# Fitting a nanobody to a response regulator domain

A tryptophan sits on a helix of this target, a response regulatory domain-containing protein from Desulfarculaceae, with an arginine one turn along. The binding site runs from this pair across a beta strand to a second helix. The binder was a nanobody, and its residues are numbered sequentially along the chain, not by an antibody scheme. All structures here were modelled, and every binding outcome is a prediction rather than a measurement.

Target: MTQPLILLVEDDEDIAALYGDVLTGEGMELVLCRSREQARNWLHRTQRRPDLVVLDVRLPDGNGLDLCCELGNMGLGQPHQPVLILSAHGDPRMPILCKQAGASEFMDKMEGLDKLLHNVHKLLP

Starting nanobody: QVQLVESGGGLVQAGDSLRLSCAASGRDSPINTMAWFRQAPGKEREFVAAINLVLGSTYYADSVRGRFTISKDNAKNTVNLRMNSLKSEDTAIYYCAASEIFSVNRASNEANIDYWGQGTQVTVSS

Predicted complex (target, then binder):
Amino acid sequence: MTQPLILLVEDDEDIAALYGDVLTGEGMELVLCRSREQARNWLHRTQRRPDLVVLDVRLPDGNGLDLCCELGNMGLGQPHQPVLILSAHGDPRMPILCKQAGASEFMDKMEGLDKLLHNVHKLLP
Amino acid sequence: QVQLVESGGGLVQAGDSLRLSCAASGRDSPINTMAWFRQAPGKEREFVAAINLVLGSTYYADSVRGRFTISKDNAKNTVNLRMNSLKSEDTAIYYCAASEIFSVNRASNEANIDYWGQGTQVTVSS
């Protein structure tokens, strides 16, 4: 059986380690990218599309929502890419911005691992 | 493009120690695990050890557990293999390997390796 493939895009060392450990402990395959550029390059050359992208809004080379928009604009015939947005901001516009970018769900990184696993299981096909 | 450069191979006596190093360069690909494989004459390439570059967790083949130690240094994408109590059966070409996969135990399968070094010879004489 093929394990779910998660692309985690996160540059914070502590969050990347915590989420990476938990997600692989659940039996998922994981690729960690630390920037939009790394994620974009990997997505363009990968032979297997991830089942879910977990994507931080704040990345060293810009806003993760731009990458989310790019995933939604990939060509006709492509399956919709589920995307979970990670946020650390209390920005009241975040629900609207995530919806406009085509994200499947968003969560605050401070909401903990139970919320992460809940959202991941909800969004995996 | 990721490039892996091995160093530290050579000729040693049984019982000696040897340290291999591998430096990874290239920033456009997500390297999350690094590993060592080896190929003895007339045999298939086999897994030796792997390390997760984020967690520092390690995984070893049974034949080297307790004698070899894989470690990463403070600089990212550089790993070492310290080989103690070397035996003649450790004679092989040692290959540095890198993978985009996060899990160290999956990196023990060479089908999951994305990048290979050219290899360095280790010869253990009696």

Each variant was built on the best design so far, the incumbent, and compared with it. Substitutions are always in the binder.

## Variant 1: Leu55 to Arg, Val104 to Gly, Asn105 to Pro

Leu55, in CDR2, packed against the target's Ala17 and Asp21, while Val104 and Asn105, in CDR3, made no steady contact. The prediction placed this variant below the incumbent.

Arg55 formed a salt bridge with Asp21 but left Ala17, and two CDR3 contacts elsewhere disappeared. Glycine and proline both alter backbone preferences and may have disturbed that loop, though the three effects could not be separated.

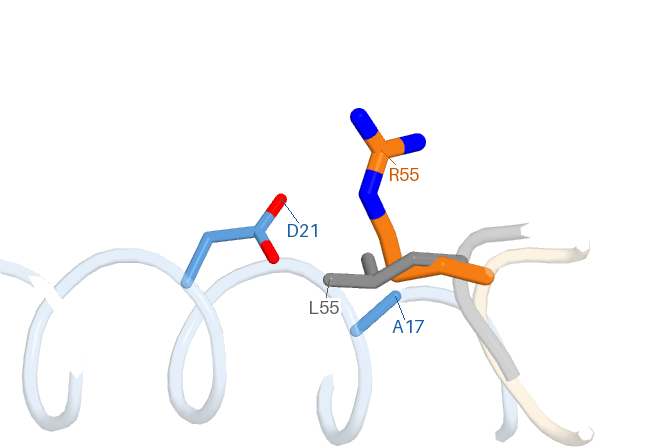
Leu55 to Arg near Ala17 and Asp21, with the old side chain gray, the new one orange and target residues blue. Throughout, dashed lines are the polar contacts of just the one model drawn; the text counts only contacts that most of the models share.

## Variant 2: Leu55 to Trp

The same leucine, resting on the target's Ala17 and Asp21, became tryptophan. Modelled binding dropped sharply.

No reliable binding arrangement emerged. The large indole ring may have been too much to fit against this helix.

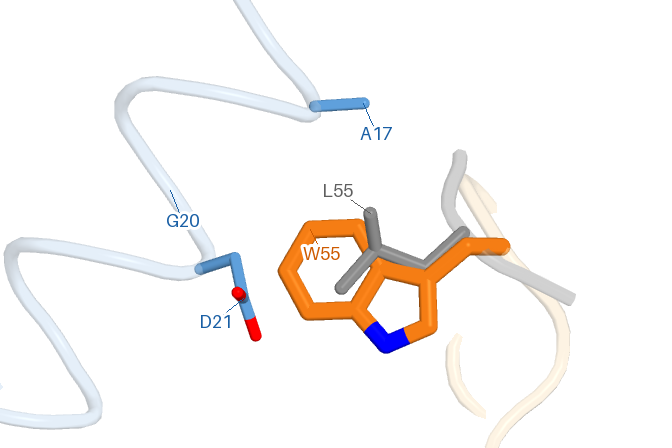
Leu55 to Trp beside the target's Ala17, Gly20 and Asp21.

## Variant 3: Asn105 to Pro

Asn105, which had no lasting contact with the target, was now changed alone. Carrying proline, the binder was impaired in predicted binding.

Pro105 made no steady contact either, so contacts did not explain the loss. Proline may have constrained CDR3 unfavorably, which could also have contributed in variant 1.

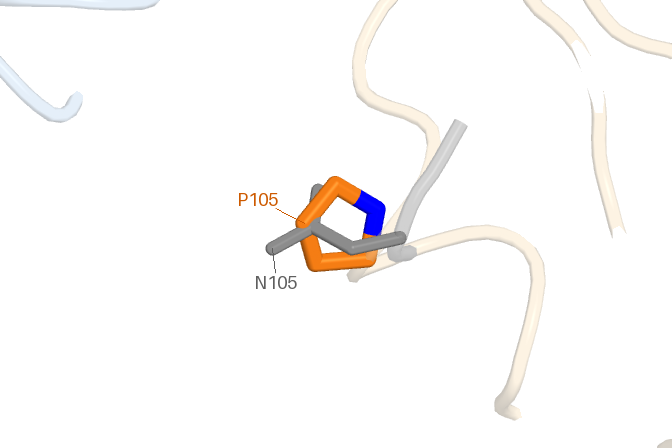
Asn105 to Pro, with no target residue near enough to draw.

## Variant 4: Asn32 to Leu

The binder's Asn32, in CDR1, packed against the target's Leu32 and hydrogen-bonded to its backbone. With leucine in its place, the design was predicted to be a much worse binder.

The complex could not be modelled with confidence. Leucine resembles asparagine in size, but its side chain cannot hydrogen-bond, so it probably left a backbone group on the strand without a partner.

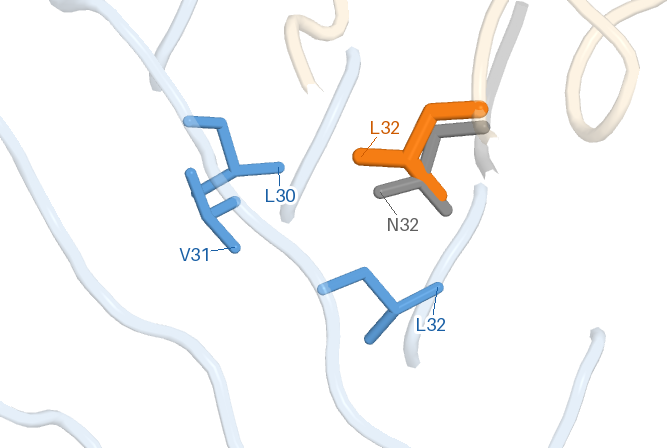
The binder's Asn32 to Leu beside the target's Leu30, Val31 and Leu32.

## Variant 5: Val54 to Ser

Val54, in CDR2, packed on the target's Ala17. Serine left predicted binding about as it was, and the incumbent stayed.

Ser54 hydrogen-bonded to the target's Arg34 instead, while two CDR3 contacts lapsed. The new polar contact apparently made up for what was lost, and no more.

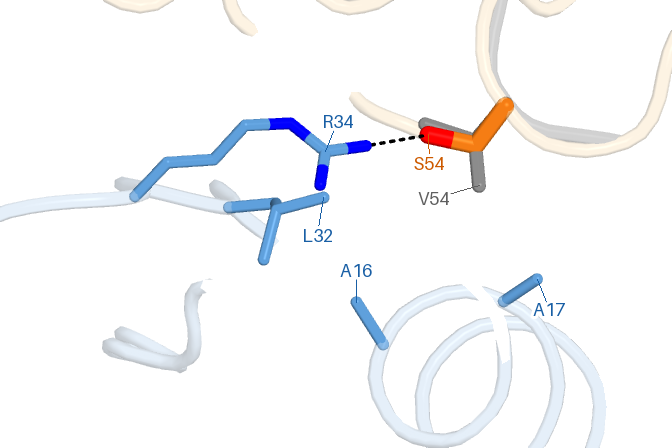
Val54 to Ser among the target's Ala16, Ala17, Leu32 and Arg34.

## Variant 6: Glu100 to Tyr

Glu100, in CDR3, packed on the target's Val31, hydrogen-bonded to Trp42 and formed a salt bridge with Arg45. Set against the incumbent, the tyrosine variant was computed to be inferior.

Tyr100 touched all three residues and hydrogen-bonded to Arg45, but the binder's Pro30 lost contact with Val31. The ring may have crowded its neighbor.

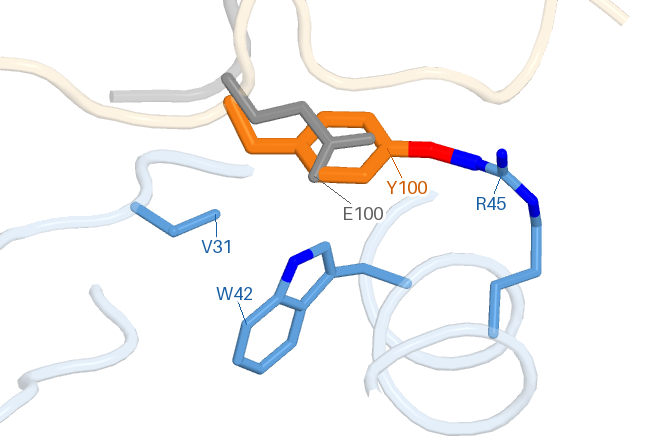
Glu100 to Tyr facing the target's Val31, Trp42 and Arg45.

## Variant 7: Arg27 to His

Arg27, in CDR1, made a backbone hydrogen bond to the target's Gln38. The histidine variant came out roughly level with the incumbent in predicted binding and was not kept.

His27 only grazed Gln38, and the binder's Tyr115 lost its hydrogen bond to the target's Arg45. Neither interaction seemed to matter much.

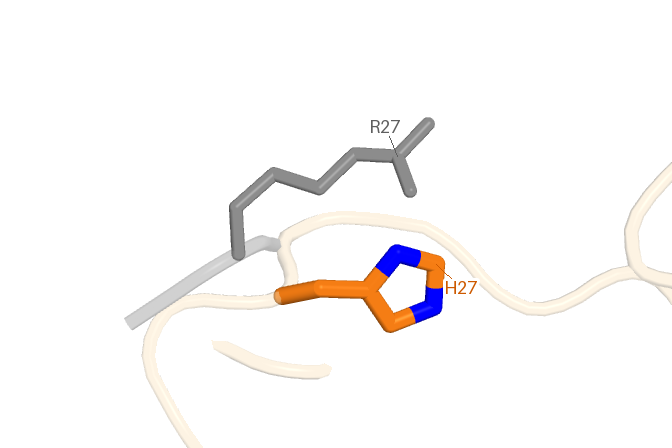
Arg27 to His, with no target residue within drawing distance.

## Variant 8: Val54 to Leu

Val54, with its contact on the target's Ala17, was lengthened to leucine. Binding rose in the model, and this became the incumbent.

Leu54 packed on Glu13 and Ala16 as well as Ala17. Alanines leave a shallow, nonpolar patch on a helix, and leucine's extra reach probably covered it better. Tyr115 again lost its bond to Arg45.

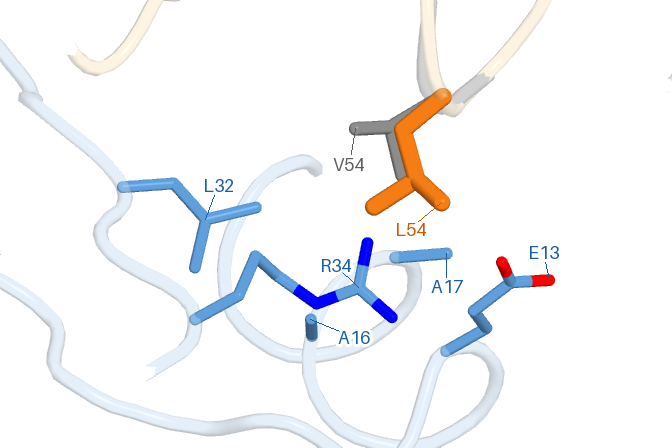
Val54 to Leu near the target's Glu13, Ala16, Ala17, Leu32 and Arg34.

## Variant 9: Glu100 to Val

Glu100 still engaged the target's Val31, Trp42 and Arg45. With valine there, the binder was essentially unchanged in predicted binding, so the incumbent stayed.

Val100 kept only the packing on Val31. The salt bridge and hydrogen bond were evidently dispensable, perhaps because they barely repaid the cost of stripping water from a carboxylate.

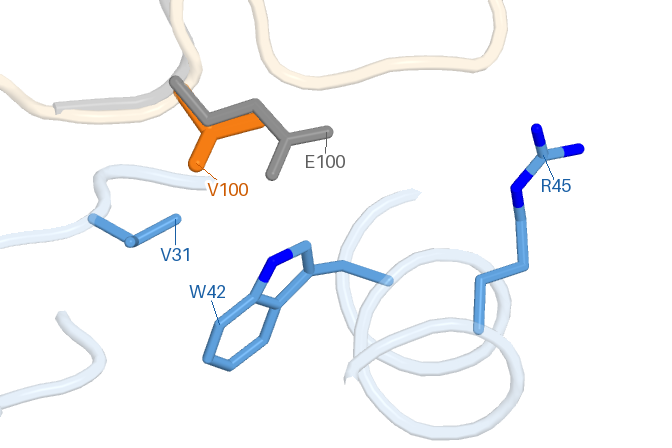
Glu100 to Val opposite the target's Val31, Trp42 and Arg45.

## Variant 10: Phe102 to Ile

Phe102, in CDR3, packed on the target's Gly20, Thr24, Leu30 and Leu32, and paired backbone to backbone with Leu30. The prediction marked the isoleucine variant as a far poorer binder.

Ile102 kept the backbone bond but packed only on Leu30. Glycine leaves room on a helix for a flat ring, and the shorter, branched isoleucine probably could not fill this space between helix and strand.

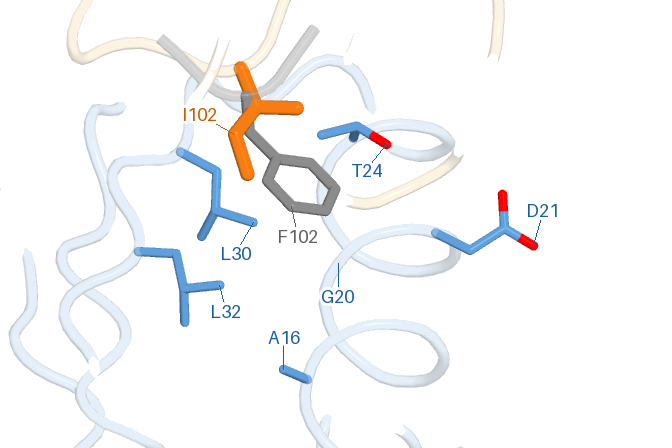
Phe102 to Ile among the target's Ala16, Gly20, Asp21, Thr24, Leu30 and Leu32.

## Variant 11: Ser29 to Arg, Leu54 to Tyr, Ser103 to Ala

Ser29, in CDR1, hydrogen-bonded to the target's Arg45. Leu54 covered Glu13, Ala16 and Ala17, and Ser103, in CDR3, touched Thr24. Together, the substitutions weakened predicted binding.

Arg29 put a positive charge next to Arg45, Tyr54 left the helix for the target's Leu32 and Arg34, and Ala103 hardly reached Thr24. Repulsion and lost packing were both plausible causes, but neither was isolated.

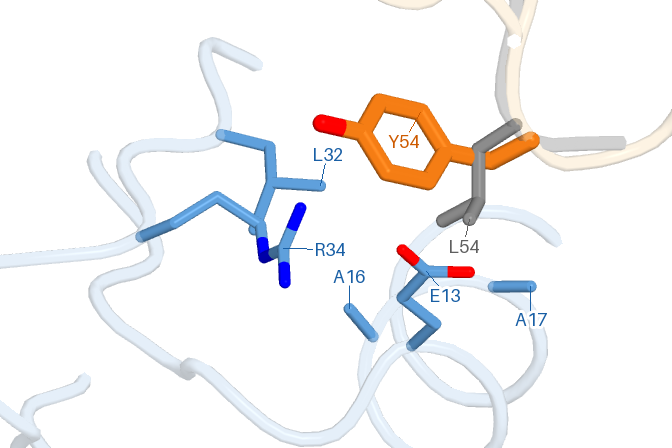
Leu54 to Tyr near the target's Glu13, Ala16, Ala17, Leu32 and Arg34.

## Variant 12: Pro30 to His, Glu100 to Gly, Tyr115 to Gln

Pro30, in CDR1, nestled against the target's Val31, Cys33, Gln38 and Trp42. Glu100 engaged Val31, Trp42 and Arg45, and Tyr115 brushed Arg45. The variant's computed binding was far inferior to the incumbent's.

No dependable model of the complex resulted. Changing both residues that met Val31 and Trp42 may have dismantled the packing there, though no single substitution could be blamed.

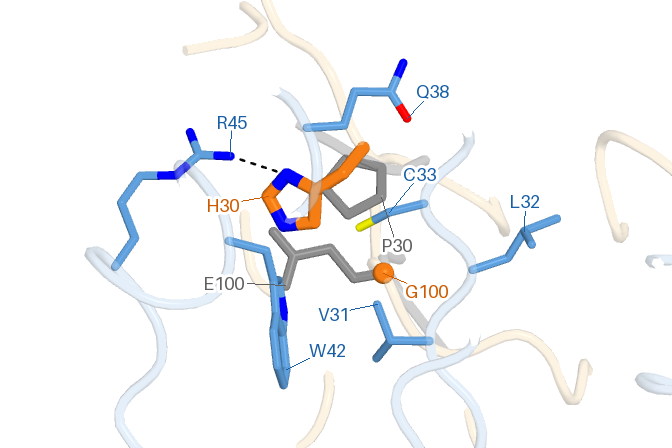
Pro30 to His and Glu100 to Gly near the target's Val31, Leu32, Cys33, Gln38, Trp42 and Arg45.

## Variant 13: Ser29 to Phe

Ser29, hydrogen-bonded to the target's Arg45, became phenylalanine. The prediction put this variant above the incumbent, which it replaced.

Phe29 packed on Asn41 and Arg45, and the neighboring Asp28 gained a backbone hydrogen bond to Asn41. An aromatic ring can lie along an arginine without repelling it, and probably buried more surface than serine had.

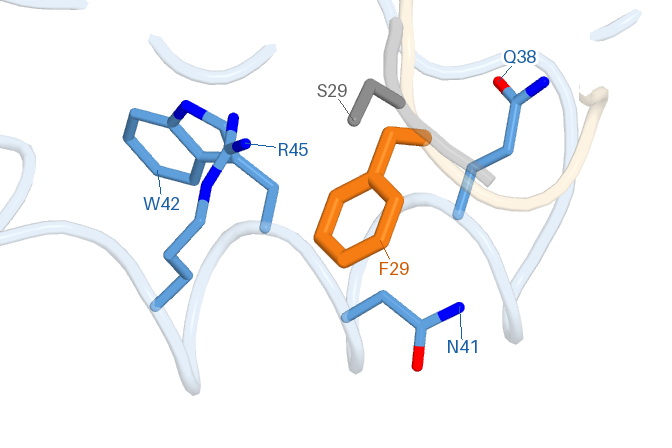
Ser29 to Phe beside the target's Gln38, Asn41, Trp42 and Arg45.

## Variant 14: Pro30 to Lys, Glu100 to Tyr, Ile101 to Leu

Pro30 packed on the target's Val31, Cys33 and Trp42, Glu100 engaged Trp42 and Arg45, and Ile101 rested on Glu29. With all three replaced, modelled binding fell steeply.

Lys30 formed a salt bridge with the target's Asp11 but lay near the like-charged Arg34. Tyr100 packed on Gln38 and Trp42 and made a backbone bond to Leu32, while Leu101 skimmed Leu30 and Val31. The loops seemed to have shifted. Tyr100 had already been unfavorable alone, and losing the compact proline may have added to the damage.

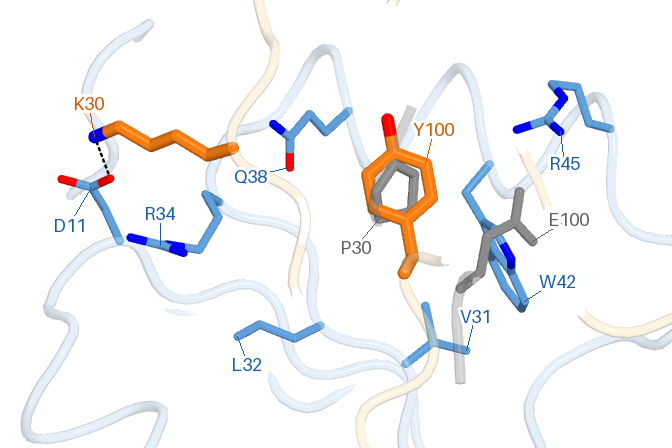
Glu100 to Tyr and Pro30 to Lys near the target's Asp11, Val31, Leu32, Arg34, Gln38, Trp42 and Arg45.

## Variant 15: Glu100 to Val, Arg106 to Asn, Glu110 to Pro

In CDR3, Glu100 engaged the target's Trp42 and Arg45, Arg106 formed a salt bridge with Glu29, and Glu110 had no steady contact. Carrying these substitutions, the binder was improved in predicted binding and became the incumbent.

Val100 packed on Val31 and Trp42, Asn106 hydrogen-bonded to Gln3 and Glu29, and Pro110 stayed clear of the target. The binder's Phe29 now reached Trp42, and its Gln1 bonded to Arg45. Closer packing around the tryptophan may have helped, but Val100 alone had been neutral in an earlier background, so the gain could be credited only to the set.

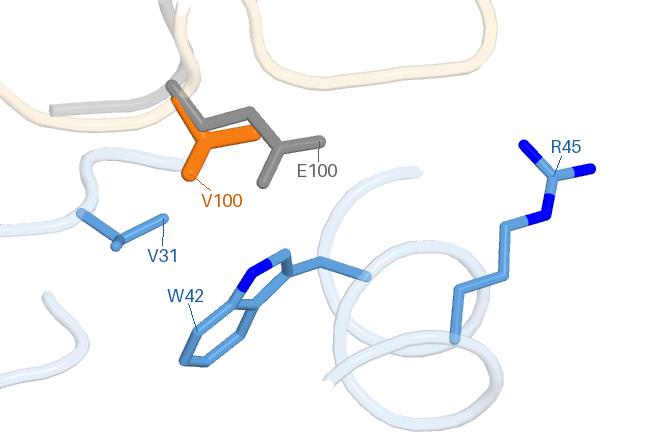
Glu100 to Val against the target's Val31, Trp42 and Arg45.

## Variant 16: Val100 to Leu

Val100, packed on the target's Val31 and Trp42, was lengthened to leucine. This greatly weakened predicted binding.

Leu100 kept Trp42 but lost Val31, and the binder's Phe29 and Pro30 both came off the tryptophan. As with tyrosine, a bulkier hydrophobic group appeared to displace its neighbors, whereas the flexible, slimmer glutamate had been tolerated.

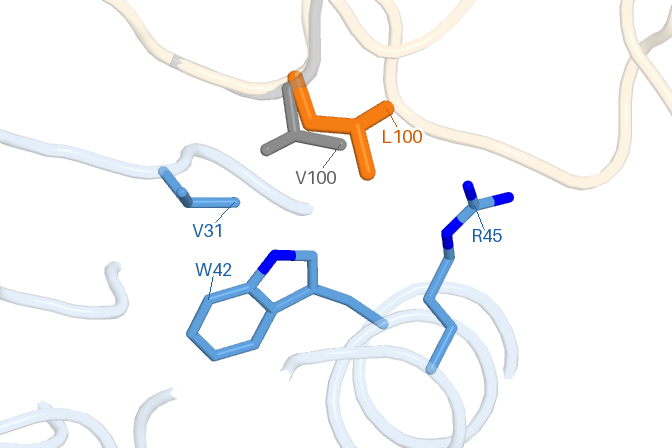
Val100 to Leu alongside the target's Val31, Trp42 and Arg45.

## What this target wants

The best design was variant 15, predicted to bind far better than the start, with a confidently modelled interface. It carried Ser29 to Phe, Val54 to Leu, Glu100 to Val, Arg106 to Asn and Glu110 to Pro.

Final nanobody: QVQLVESGGGLVQAGDSLRLSCAASGRDFPINTMAWFRQAPGKEREFVAAINLLLGSTYYADSVRGRFTISKDNAKNTVNLRMNSLKSEDTAIYYCAASVIFSVNNASNPANIDYWGQGTQVTVSS

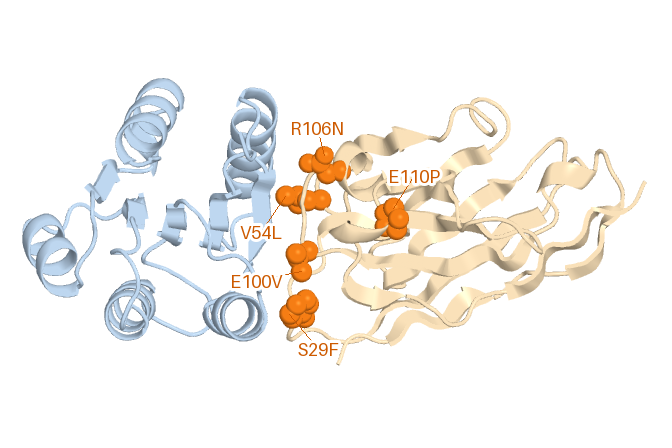
The final complex, with the target pale blue, the binder pale orange and side chains that differ from the start shown as orange spheres.

The predictions favored close, well-sized packing around the target's Trp42: phenylalanine at binder position 29, lying along Asn41 and Arg45, with compact Pro30 and Val100 beside it. Along the strand, they favored the binder's Asn32 for its bond to the target backbone, and Phe102 for filling the space beside Gly20. On the alanine-bearing helix, leucine suited both positions 54 and 55. At the edge, Asn106 bonded to the target's Gln3 and Glu29, though its own contribution was never isolated.

They disfavored tryptophan at binder position 55, leucine or tyrosine at 100, leucine at 32, isoleucine at 102 and proline at 105. Replacing Pro30 or placing a positive charge beside the target's Arg45 also looked risky, although both were tried only in combinations. Salt bridges were a poor guide: variants that gained them fared worse, and the best design did without the two it started with.